# Fitting an antibody around a tyrosine on a helix-turn-helix protein

A tyrosine sits on a helix in the middle of this binding site, offering a broad ring to lean against and a hydroxyl for hydrogen bonding. Charged residues lie to one side, with a hydrophobic patch and a short loop nearby. The target is a helix-turn-helix transcriptional regulator from Coprobacillaceae, possibly just one domain of it, and the binder is an antibody Fv.

Target sequence: MSSKKLPLITLRKTRLKNNLRQKDIAYVLGCTTQYYSQLERGINVLSYDYATRLALMFNTTPDELFFEEYKKVYIKM

Starting heavy and light chains: VH: QVQLKESGPGLVAPSQSLSITCTVSGLSLSPYVDNWVRQPPGKGLEWLGMIAENGYKAYNSTLKSRLSISKDNSKSQIFLKMNSLQTIDDARYYCVRTDLDNGVFEYWGQGTLVTVSA VL: QAVVTQESALTTSPGETVTLTCRSSTGAVTDGNYANWVQEKPDHLFTGLIGATSNRAPGVPARFSGSLIGDKAALTITGAQTEDEAIYFCALLLNGQQVFGGGTKLTVL

The predicted pose of the binder on its target:
Amino acid sequence: MSSKKLPLITLRKTRLKNNLRQKDIAYVLGCTTQYYSQLERGINVLSYDYATRLALMFNTTPDELFFEEYKKVYIKM
Amino acid sequence: QVQLKESGPGLVAPSQSLSITCTVSGLSLSPYVDNWVRQPPGKGLEWLGMIAENGYKAYNSTLKSRLSISKDNSKSQIFLKMNSLQTIDDARYYCVRTDLDNGVFEYWGQGTLVTVSA
Amino acid sequence: QAVVTQESALTTSPGETVTLTCRSSTGAVTDGNYANWVQEKPDHLFTGLIGATSNRAPGVPARFSGSLIGDKAALTITGAQTEDEAIYFCALLLNGQQVFGGGTKLTVL
């Protein structure tokens, strides 16, 4: 269950579209920039709490923000 | 240079609503978050809530049911609405801009005094 | 509701080093709490000093520094000056909310 297995590509693209740095999102979430970077890169497991808060931050749903990446795990299994 | 100025009603009757406008002049070169903070007479600071550039909001959970924060980017204005005011809401109300590069509550308005009385 | 605690008052002298602290009821203060330090002088003159634990705002004198000491955030004034007599508030980002401490009244005699 190690690092790099699920980079959160849609999250990264959404952040960049909004012209935001990782540190900007980390501030709003109340976590370190390093921790947020690890979420985006799939190193840390995304909790549903963080998934919901990030989706709210970008005015979307967890499904729209994360489902594409997560379904790859189930399809390959 | 970023400057903030609050405009509010001064006096509010008990149980009525408060509306304060923060007008921002000058350009922020960094991403920012705008905050509402109050200071009751002779007391400390209380954070009320914030609004990010993209409209994401967070509120002081003890006051959330009475608060609404919004903004109009085209007019460089941030709005605070608070319902059901009582005398415990007497305070000087401030808008404050956090610069996300340094994380500092860097730019403060002069504040506007709000008194709740009959 | 989380509580942020500061010393009520501290006294120092010009040229001395003084450290103000900022404690959270929820646990140890970390960089993820984005400790903030604000100075209040008469009449309601607020100056943001430090954000994100240690970042000094432009124009803030270098004698002001921010850090984590043990489980607390700290503001250190190295070589205090008489004009540093003020009330100092800290704020911590706790569970998505900013929580101010009660403020420390610093007297410089």
């Amino acid at each position: 269950m190690s690092s790099k297995k699920l980079p959160l590509i849609t999250l990264r693209k959404t952040r960049l579209k909004n012209n935001l740095r990782q540190k900007d999102i980390a501030y709003v979430l109340g976590c370190t920039t390093q921790y947020y970077s690890q979420l985006e890169r799939g190193i840390n497991v995304l909790s549903y709490d963080y998934a919901t808060r990030l989706a709210l931050m970008f005015n979307t749903t967890p499904d729209e923000l994360f489902f594409e990446e997560y379904k790859k795990v189930y399809i390959k299994m | 240079q970023v400057q903030l100025k609050e405009s509010g009603p001064g006096l509010v009757a008990p149980s009525q609503s408060l509306s304060i406008t923060c007008t921002v002049s000058g350009l922020s070169l960094s991403p920012y978050v705008d905050n509402w903070v109050r200071q009751p007479p002779g007391k400390g600071l209380e954070w009320l809530g914030m609004i990010a550039e993209n409209g994401y909001k967070a509120y002081n959970s003890t006051l959330k049911s009475r608060l609404s924060i919004s903004k109009d980017n085209s007019k460089s204005q941030i709005f605070l609405k608070m319902n059901s005011l009582q005398t415990i809401d007497d305070a000087r109300y401030y808008c404050v801009r956090t610069d996300l590069d340094n994380g500092v509550f860097e730019y403060w308005g002069q504040g506007t005094l709000v008194t709740v009385s009959a | 509701q989380a509580v942020v605690t500061q010393e009520s008052a501290l006294t120092t002298s010009p040229g001395e080093t003084v450290t103000l602290t900022c404690r959270s009821s929820t646990g140890a203060v970390t960089d993820g709490n984005y400790a903030n330090w604000v100075q209040e002088k008469p009449d309601h003159l607020f100056t943001g000093l430090i954000g994100a634990t240690s970042n000094r705002a432009p124009g803030v004198p270098a004698r002001f520094s921010g850090s984590l000491i043990g489980d607390k955030a700290a503001l250190t004034i190295t070589g205090a000056q008489t004009e540093d007599e003020a009330i100092y508030f800290c704020a911590l980002l706790l569970n998505g909310q900013q929580v101010f401490g009660g403020g420390t009244k610093l007297t410089v005699l």

All structures and binding outcomes here are computational estimates, and none has been measured. Antibody residues are labelled heavy or light and numbered sequentially along each chain, without a standard antibody scheme.

At the start, the target's tyrosine, Tyr27, meets heavy Leu100, light Tyr34 and light Gln98. Heavy CDR-H3 also reaches the charged residues, while heavy CDR-H2 covers the hydrophobic patch. A script picks the mutations, and each candidate is built on and compared with the working design, the best one so far.

## Heavy CDR-H2 and CDR-H3

The first candidate carries heavy Ala52Ile, at a CDR-H2 position where alanine makes no steady contact with the target. It outperforms the starting design in silico and becomes the working design. The isoleucine only grazes the target's Val28 and Met57, but heavy Val33 now rests against Tyr27. The added bulk may help by settling its neighbours as much as by touching the hydrophobic patch.

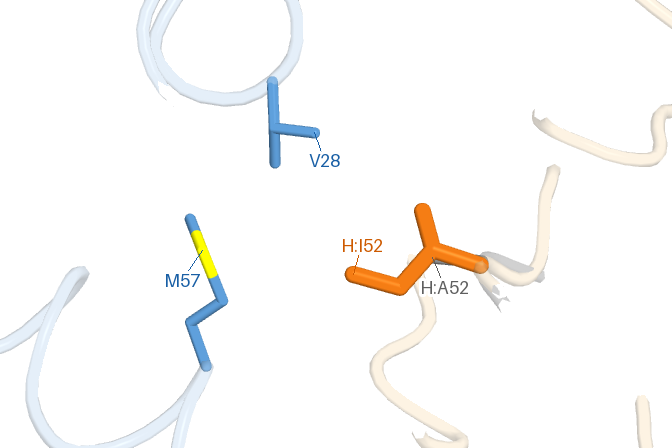
Heavy Ala52Ile near the target's Val28 and Met57, with the old side chain gray, the new one orange and target residues blue. These views use one predicted model apiece and draw its polar contacts as dashes; the text goes by what most predictions agree on, which may be fewer bonds.

Next, heavy Asn54Phe is paired with heavy Leu100Val. The asparagine hydrogen-bonds to the backbone of the target's Met57, and the leucine lies against Asp24 and Tyr27. Predicted binding is weaker, so both are dropped. Phenylalanine contacts the target's Leu20 and Met57 but cannot make the hydrogen bond, and the shorter valine only skims its surroundings. Heavy Asp101 also trades its backbone hydrogen bond to the target's Lys23 for a salt bridge. Either mutation could be responsible.

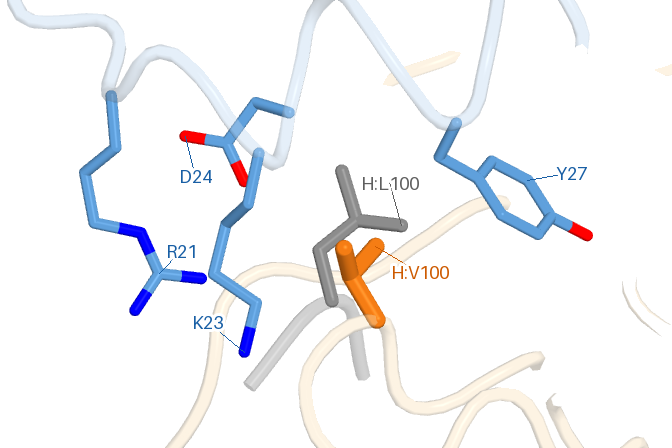
Heavy Leu100Val beside the target's Arg21, Lys23, Asp24 and Tyr27.

Heavy Thr98Ser and heavy Leu100Trp change CDR-H3 at a threonine that brushes the target's Tyr27 and at that same leucine. This candidate underperforms badly in silico and is set aside. No reliable bound arrangement emerges, so there are no new contacts to read. Tryptophan may be too large for the space against the helix, though the serine could contribute.

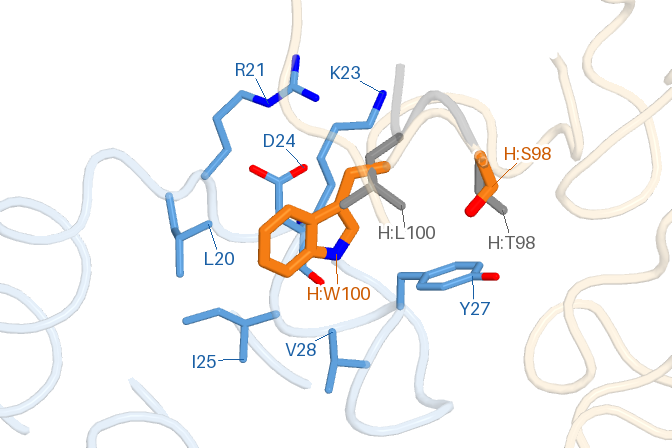
Heavy Leu100Trp and Thr98Ser, laid onto the earlier design's pose, with target residues including Asp24 and Tyr27.

## Tyr27 and the hydrophobic patch

Heavy Val33Ile and light Gln98His approach the target's Tyr27 from both chains. The valine, in CDR-H1, touches the ring, and the glutamine, in CDR-L3, hydrogen-bonds to the tyrosine. The pair is predicted to bind more tightly, and both mutations join the working design. Isoleucine keeps the ring contact, and histidine keeps the hydrogen bond while adding packing of its own, although heavy Pro31 loses touch with the target's Asp24. A snugger fit around the tyrosine is a plausible reason, but the credit cannot be divided.

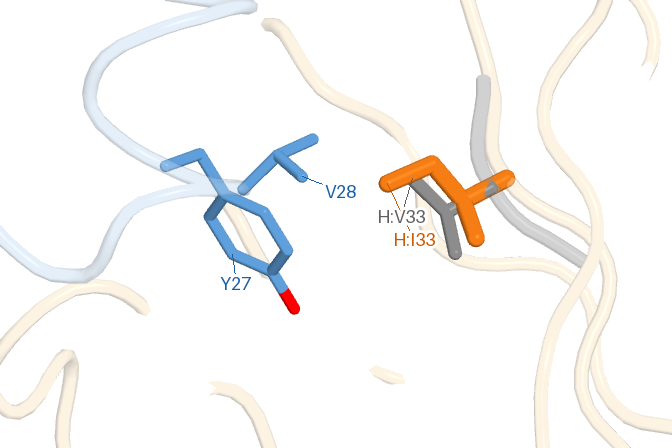
Heavy Val33Ile next to the target's Tyr27 and Val28.

Heavy Tyr56Val replaces a CDR-H2 ring that spreads over the target's Val28, Leu56 and Met57. Binding is predicted to be much weaker, and the tyrosine stays. Valine reaches only Met57, and heavy Asn54 loses its hydrogen bond to that residue's backbone. Being hydrophobic is apparently not enough here: the side chain probably needs to span the patch.

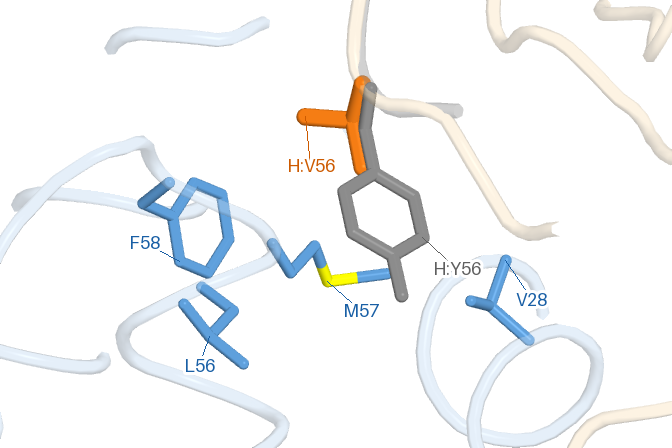
Heavy Tyr56Val facing the target's Val28, Leu56, Met57 and Phe58.

The next candidate combines heavy Gly103Pro with light Tyr34Gly. The CDR-H3 glycine hardly meets the target's Tyr27, whereas the CDR-L1 tyrosine covers Ala26, Tyr27, Gly30 and Cys31 and hydrogen-bonds to the Cys31 backbone. In silico, it falls far below the working design and is discarded. The model cannot place the antibody with confidence. Removing such a well-connected ring is a likely cause, but proline could also distort CDR-H3.

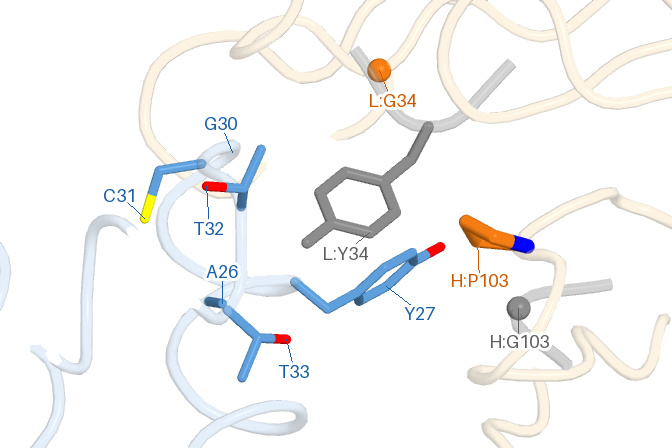
Light Tyr34Gly and heavy Gly103Pro, with target residues including Ala26, Tyr27, Gly30 and Cys31.

## The charged edge and the Cys31 loop

Heavy Asp101Phe alters the CDR-H3 residue that forms a salt bridge with the target's Arg21 and a backbone hydrogen bond to Lys23. The candidate is predicted to bind far more weakly and goes no further. Its position on the target is uncertain, but the chemistry suggests an explanation: a bulky, neutral ring cannot supply the negative charge that suits this basic edge.

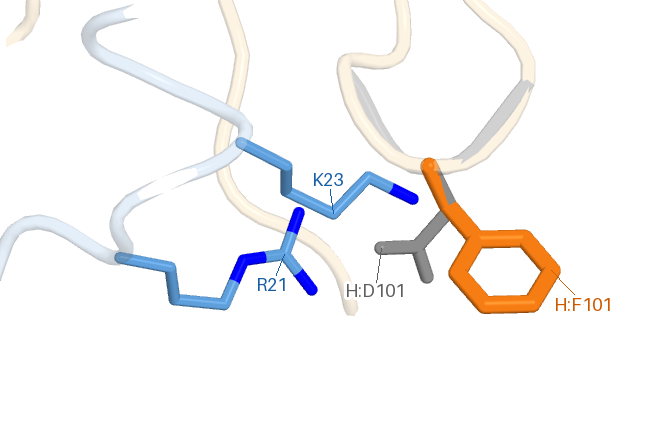
Heavy Asp101Phe, laid onto the earlier design's pose, near the target's Arg21 and Lys23.

Heavy Gly103Ile and light Gly32Ser put side chains on two glycines. The heavy one lightly touches the target's Tyr27, and the light one, in CDR-L1, skims Gly30, Cys31 and Thr32. Together they outperform the working design in silico, and both are carried forward.

Isoleucine now presses against the target's Tyr27 and serine against Cys31. Elsewhere, heavy Met50 reaches Val28, light Leu93 reaches Tyr27 and heavy Leu100 gains a backbone hydrogen bond to Arg21, while light Tyr34 lets go of Ala26. Filling gaps and stiffening the loops could both help, though neither mutation is tested alone.

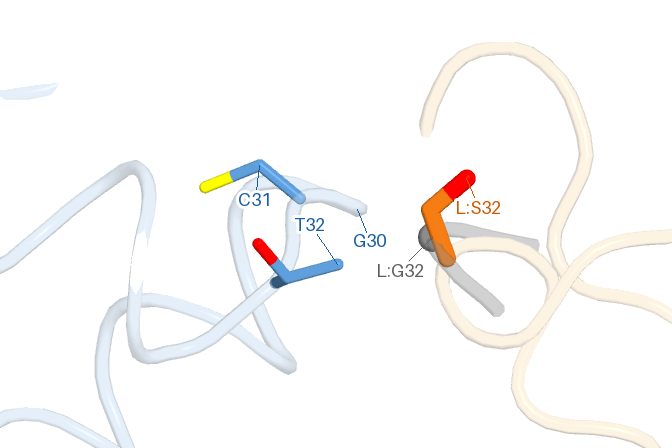
Light Gly32Ser beside the target's Gly30, Cys31 and Thr32.

Heavy Asp101Thr puts a small polar residue in place of the aspartate that pairs with the target's Arg21. It underperforms by a wide margin in silico, so aspartate remains. Threonine makes a backbone hydrogen bond to Arg21, but the salt bridge is gone. Heavy Pro31 shifts from the target's Arg21 to Leu20, heavy Asn54 loses a hydrogen bond to Asn18, and light Ser32 leaves Cys31. Since phenylalanine and threonine both fare poorly despite their different sizes, the missing charge is the likeliest common cause.

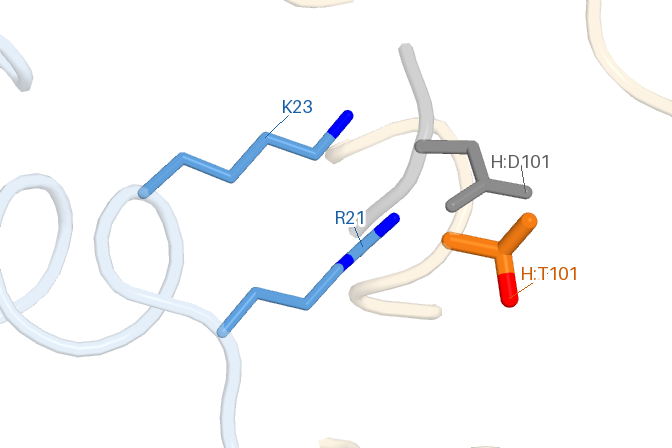
Heavy Asp101Thr with the target's Arg21 and Lys23.

## Around the rim of the interface

Heavy Glu53Lys reverses a charge in CDR-H2, and heavy Val104Thr adds a hydroxyl in CDR-H3. Neither original residue is in steady contact with the target. Predicted binding is about the same, and the working design stands. The replacements make no lasting contact either, which probably explains why even a charge reversal passes unnoticed.

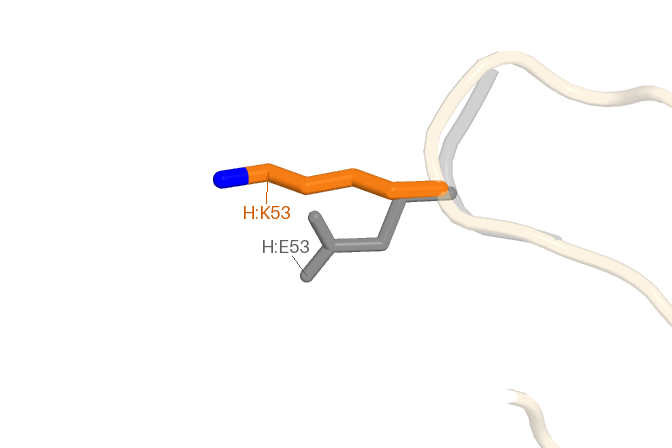
Heavy Glu53Lys, with no target residue close enough to be drawn.

Heavy Ala58Ser and heavy Phe105Tyr each add a hydroxyl. The CDR-H2 alanine has no regular target partner, and the CDR-H3 phenylalanine just grazes the target's Tyr27. The candidate performs on a par with the working design in silico and is not kept. Serine finds no partner, and the new tyrosine remains a glancing contact. Heavy Met50 loses the target's Val28 and light His98 loses its hydrogen bond to Tyr27, without an evident net cost.

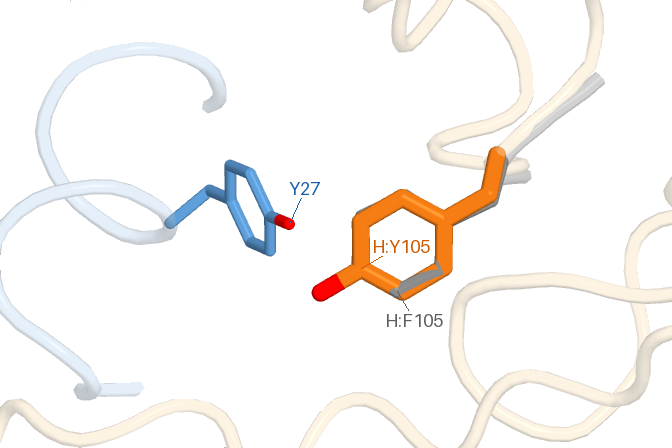
Heavy Phe105Tyr near the target's Tyr27.

Heavy Val104Thr returns, this time with heavy Glu106Gln, at CDR-H3 positions that both lack steady target contacts. The prediction is essentially unchanged, and neither is adopted. The new side chains also stay clear of the target, so the altered polarity and charge presumably have little to act on.

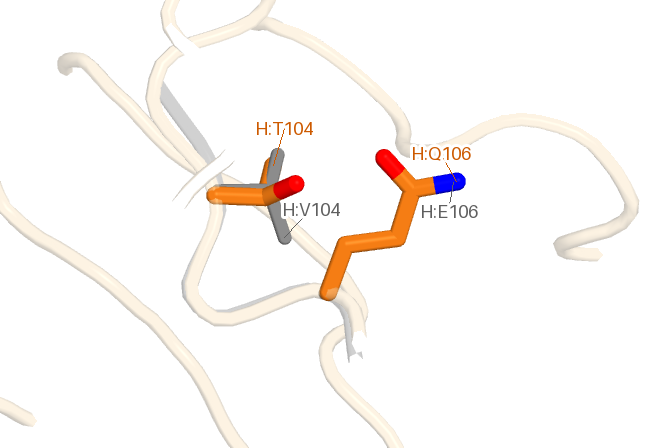
Heavy Val104Thr and Glu106Gln, with no target residue near enough to show.

Heavy Phe105Tyr is then tried alone, on the ring at the fringe of the target's Tyr27. It is predicted to bind about as tightly as the working design, which keeps its phenylalanine. The contact stays marginal, and the same heavy Met50 packing and light His98 hydrogen bond disappear. That ties those losses to this mutation and suggests that neither contact is indispensable.

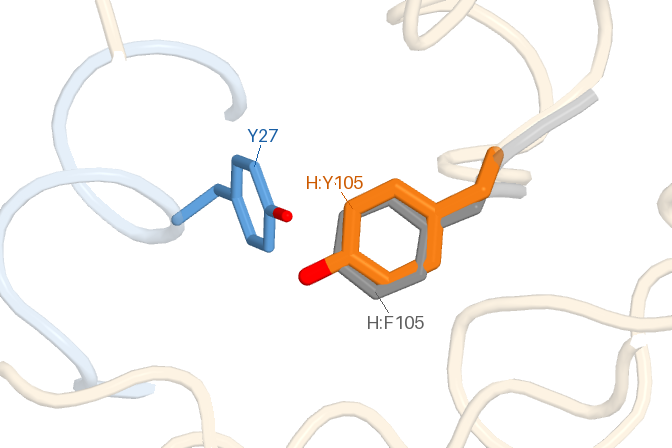
Heavy Phe105Tyr, as a single mutation, beside the target's Tyr27.

## The light-chain loops and the Val28 patch

Light Asn33His changes a CDR-L1 residue that has no steady hold on the target. The computed outcome is a draw, so asparagine stays. Histidine does not engage the target either. Although both its neighbours in the chain make contact, this position seems to contribute little.

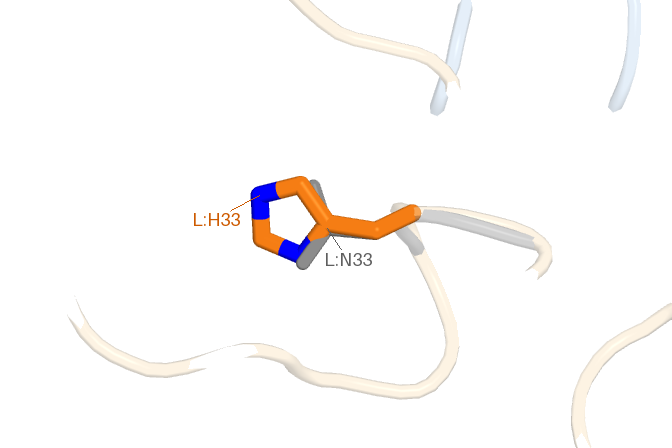
Light Asn33His, with no target residue within drawing range.

Heavy Ile52Leu comes with light Leu93Gln. The isoleucine brushes the target's Val28 and Met57, and the CDR-L3 leucine rests on Tyr27 and Gly30. This candidate roughly matches the working design in silico and does not replace it. The new leucine sits against Val28, and glutamine hydrogen-bonds to the backbone of Tyr27 and Gly30. Meanwhile heavy Tyr56 loses Val28, and light His98 loses its hydrogen bond to Tyr27. The gains and losses may simply cancel.

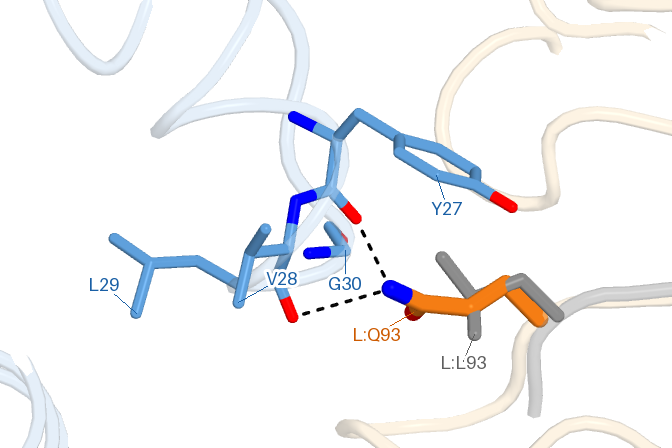
Light Leu93Gln along the target's Tyr27, Val28, Leu29 and Gly30.

Light Ser32Asp introduces a negative charge where serine touches the target's Cys31. It is predicted to bind more weakly, and serine is retained. Aspartate still lies against Cys31, so the contacts do not explain the drop. One possibility is that the carboxylate sheds water without finding a positive partner.

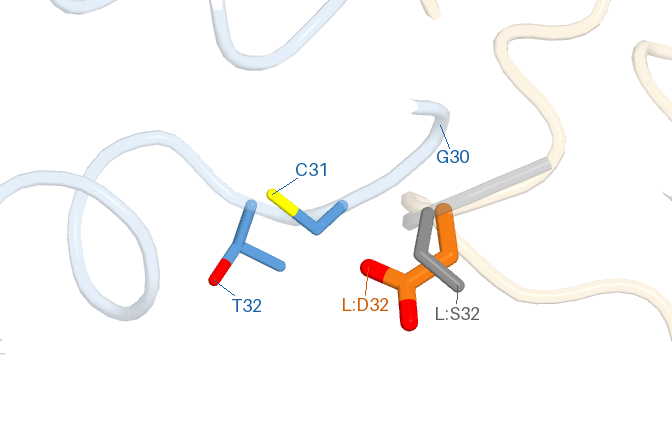
Light Ser32Asp beside the target's Gly30, Cys31 and Thr32.

## The whole interface

The best design overall carries heavy Val33Ile, Ala52Ile and Gly103Ile, with light Gly32Ser and Gln98His. It is predicted to bind far more tightly than the starting antibody, though confidence in the modelled interface is only moderate.

Final heavy and light chains: VH: QVQLKESGPGLVAPSQSLSITCTVSGLSLSPYIDNWVRQPPGKGLEWLGMIIENGYKAYNSTLKSRLSISKDNSKSQIFLKMNSLQTIDDARYYCVRTDLDNIVFEYWGQGTLVTVSA VL: QAVVTQESALTTSPGETVTLTCRSSTGAVTDSNYANWVQEKPDHLFTGLIGATSNRAPGVPARFSGSLIGDKAALTITGAQTEDEAIYFCALLLNGQHVFGGGTKLTVL

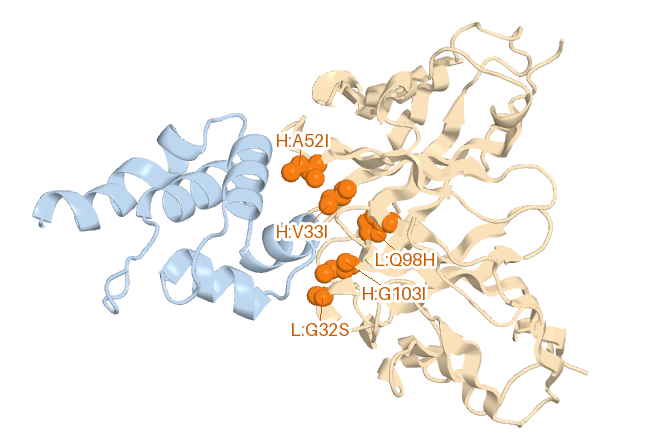
The final complex, with the target pale blue, the binder pale orange and side chains that differ from the start as orange spheres.

## What this target wants from a binder

The predictions favor enclosing the target's Tyr27 with both chains. Heavy Ile33, Leu100 and Ile103 and light Leu93 provide aliphatic packing, and light His98 adds a ring that can hydrogen-bond. Light Tyr34 bridges from Tyr27 to the Cys31 backbone, with a small, neutral serine favored nearby at light 32. Most of these preferences come from paired mutations, so individual contributions remain uncertain.

The clearest computed preferences are an acidic side chain at heavy 101, facing the target's Arg21, and a broad ring at heavy 56, covering Val28, Leu56 and Met57. Beside that patch, the models favor a larger aliphatic residue than alanine at heavy 52, and they retain heavy Asn54 for its hydrogen bonds to the target's Asn18 and the Met57 backbone.

The predictions argue against neutralizing heavy 101, shrinking heavy 56 or putting an acid at light 32. With less certainty, they also discourage resizing heavy Leu100, stripping light Tyr34 or placing proline at heavy 103. The mutations tried at heavy 53, 58, 104, 105 and 106 and at light 33 make little predicted difference.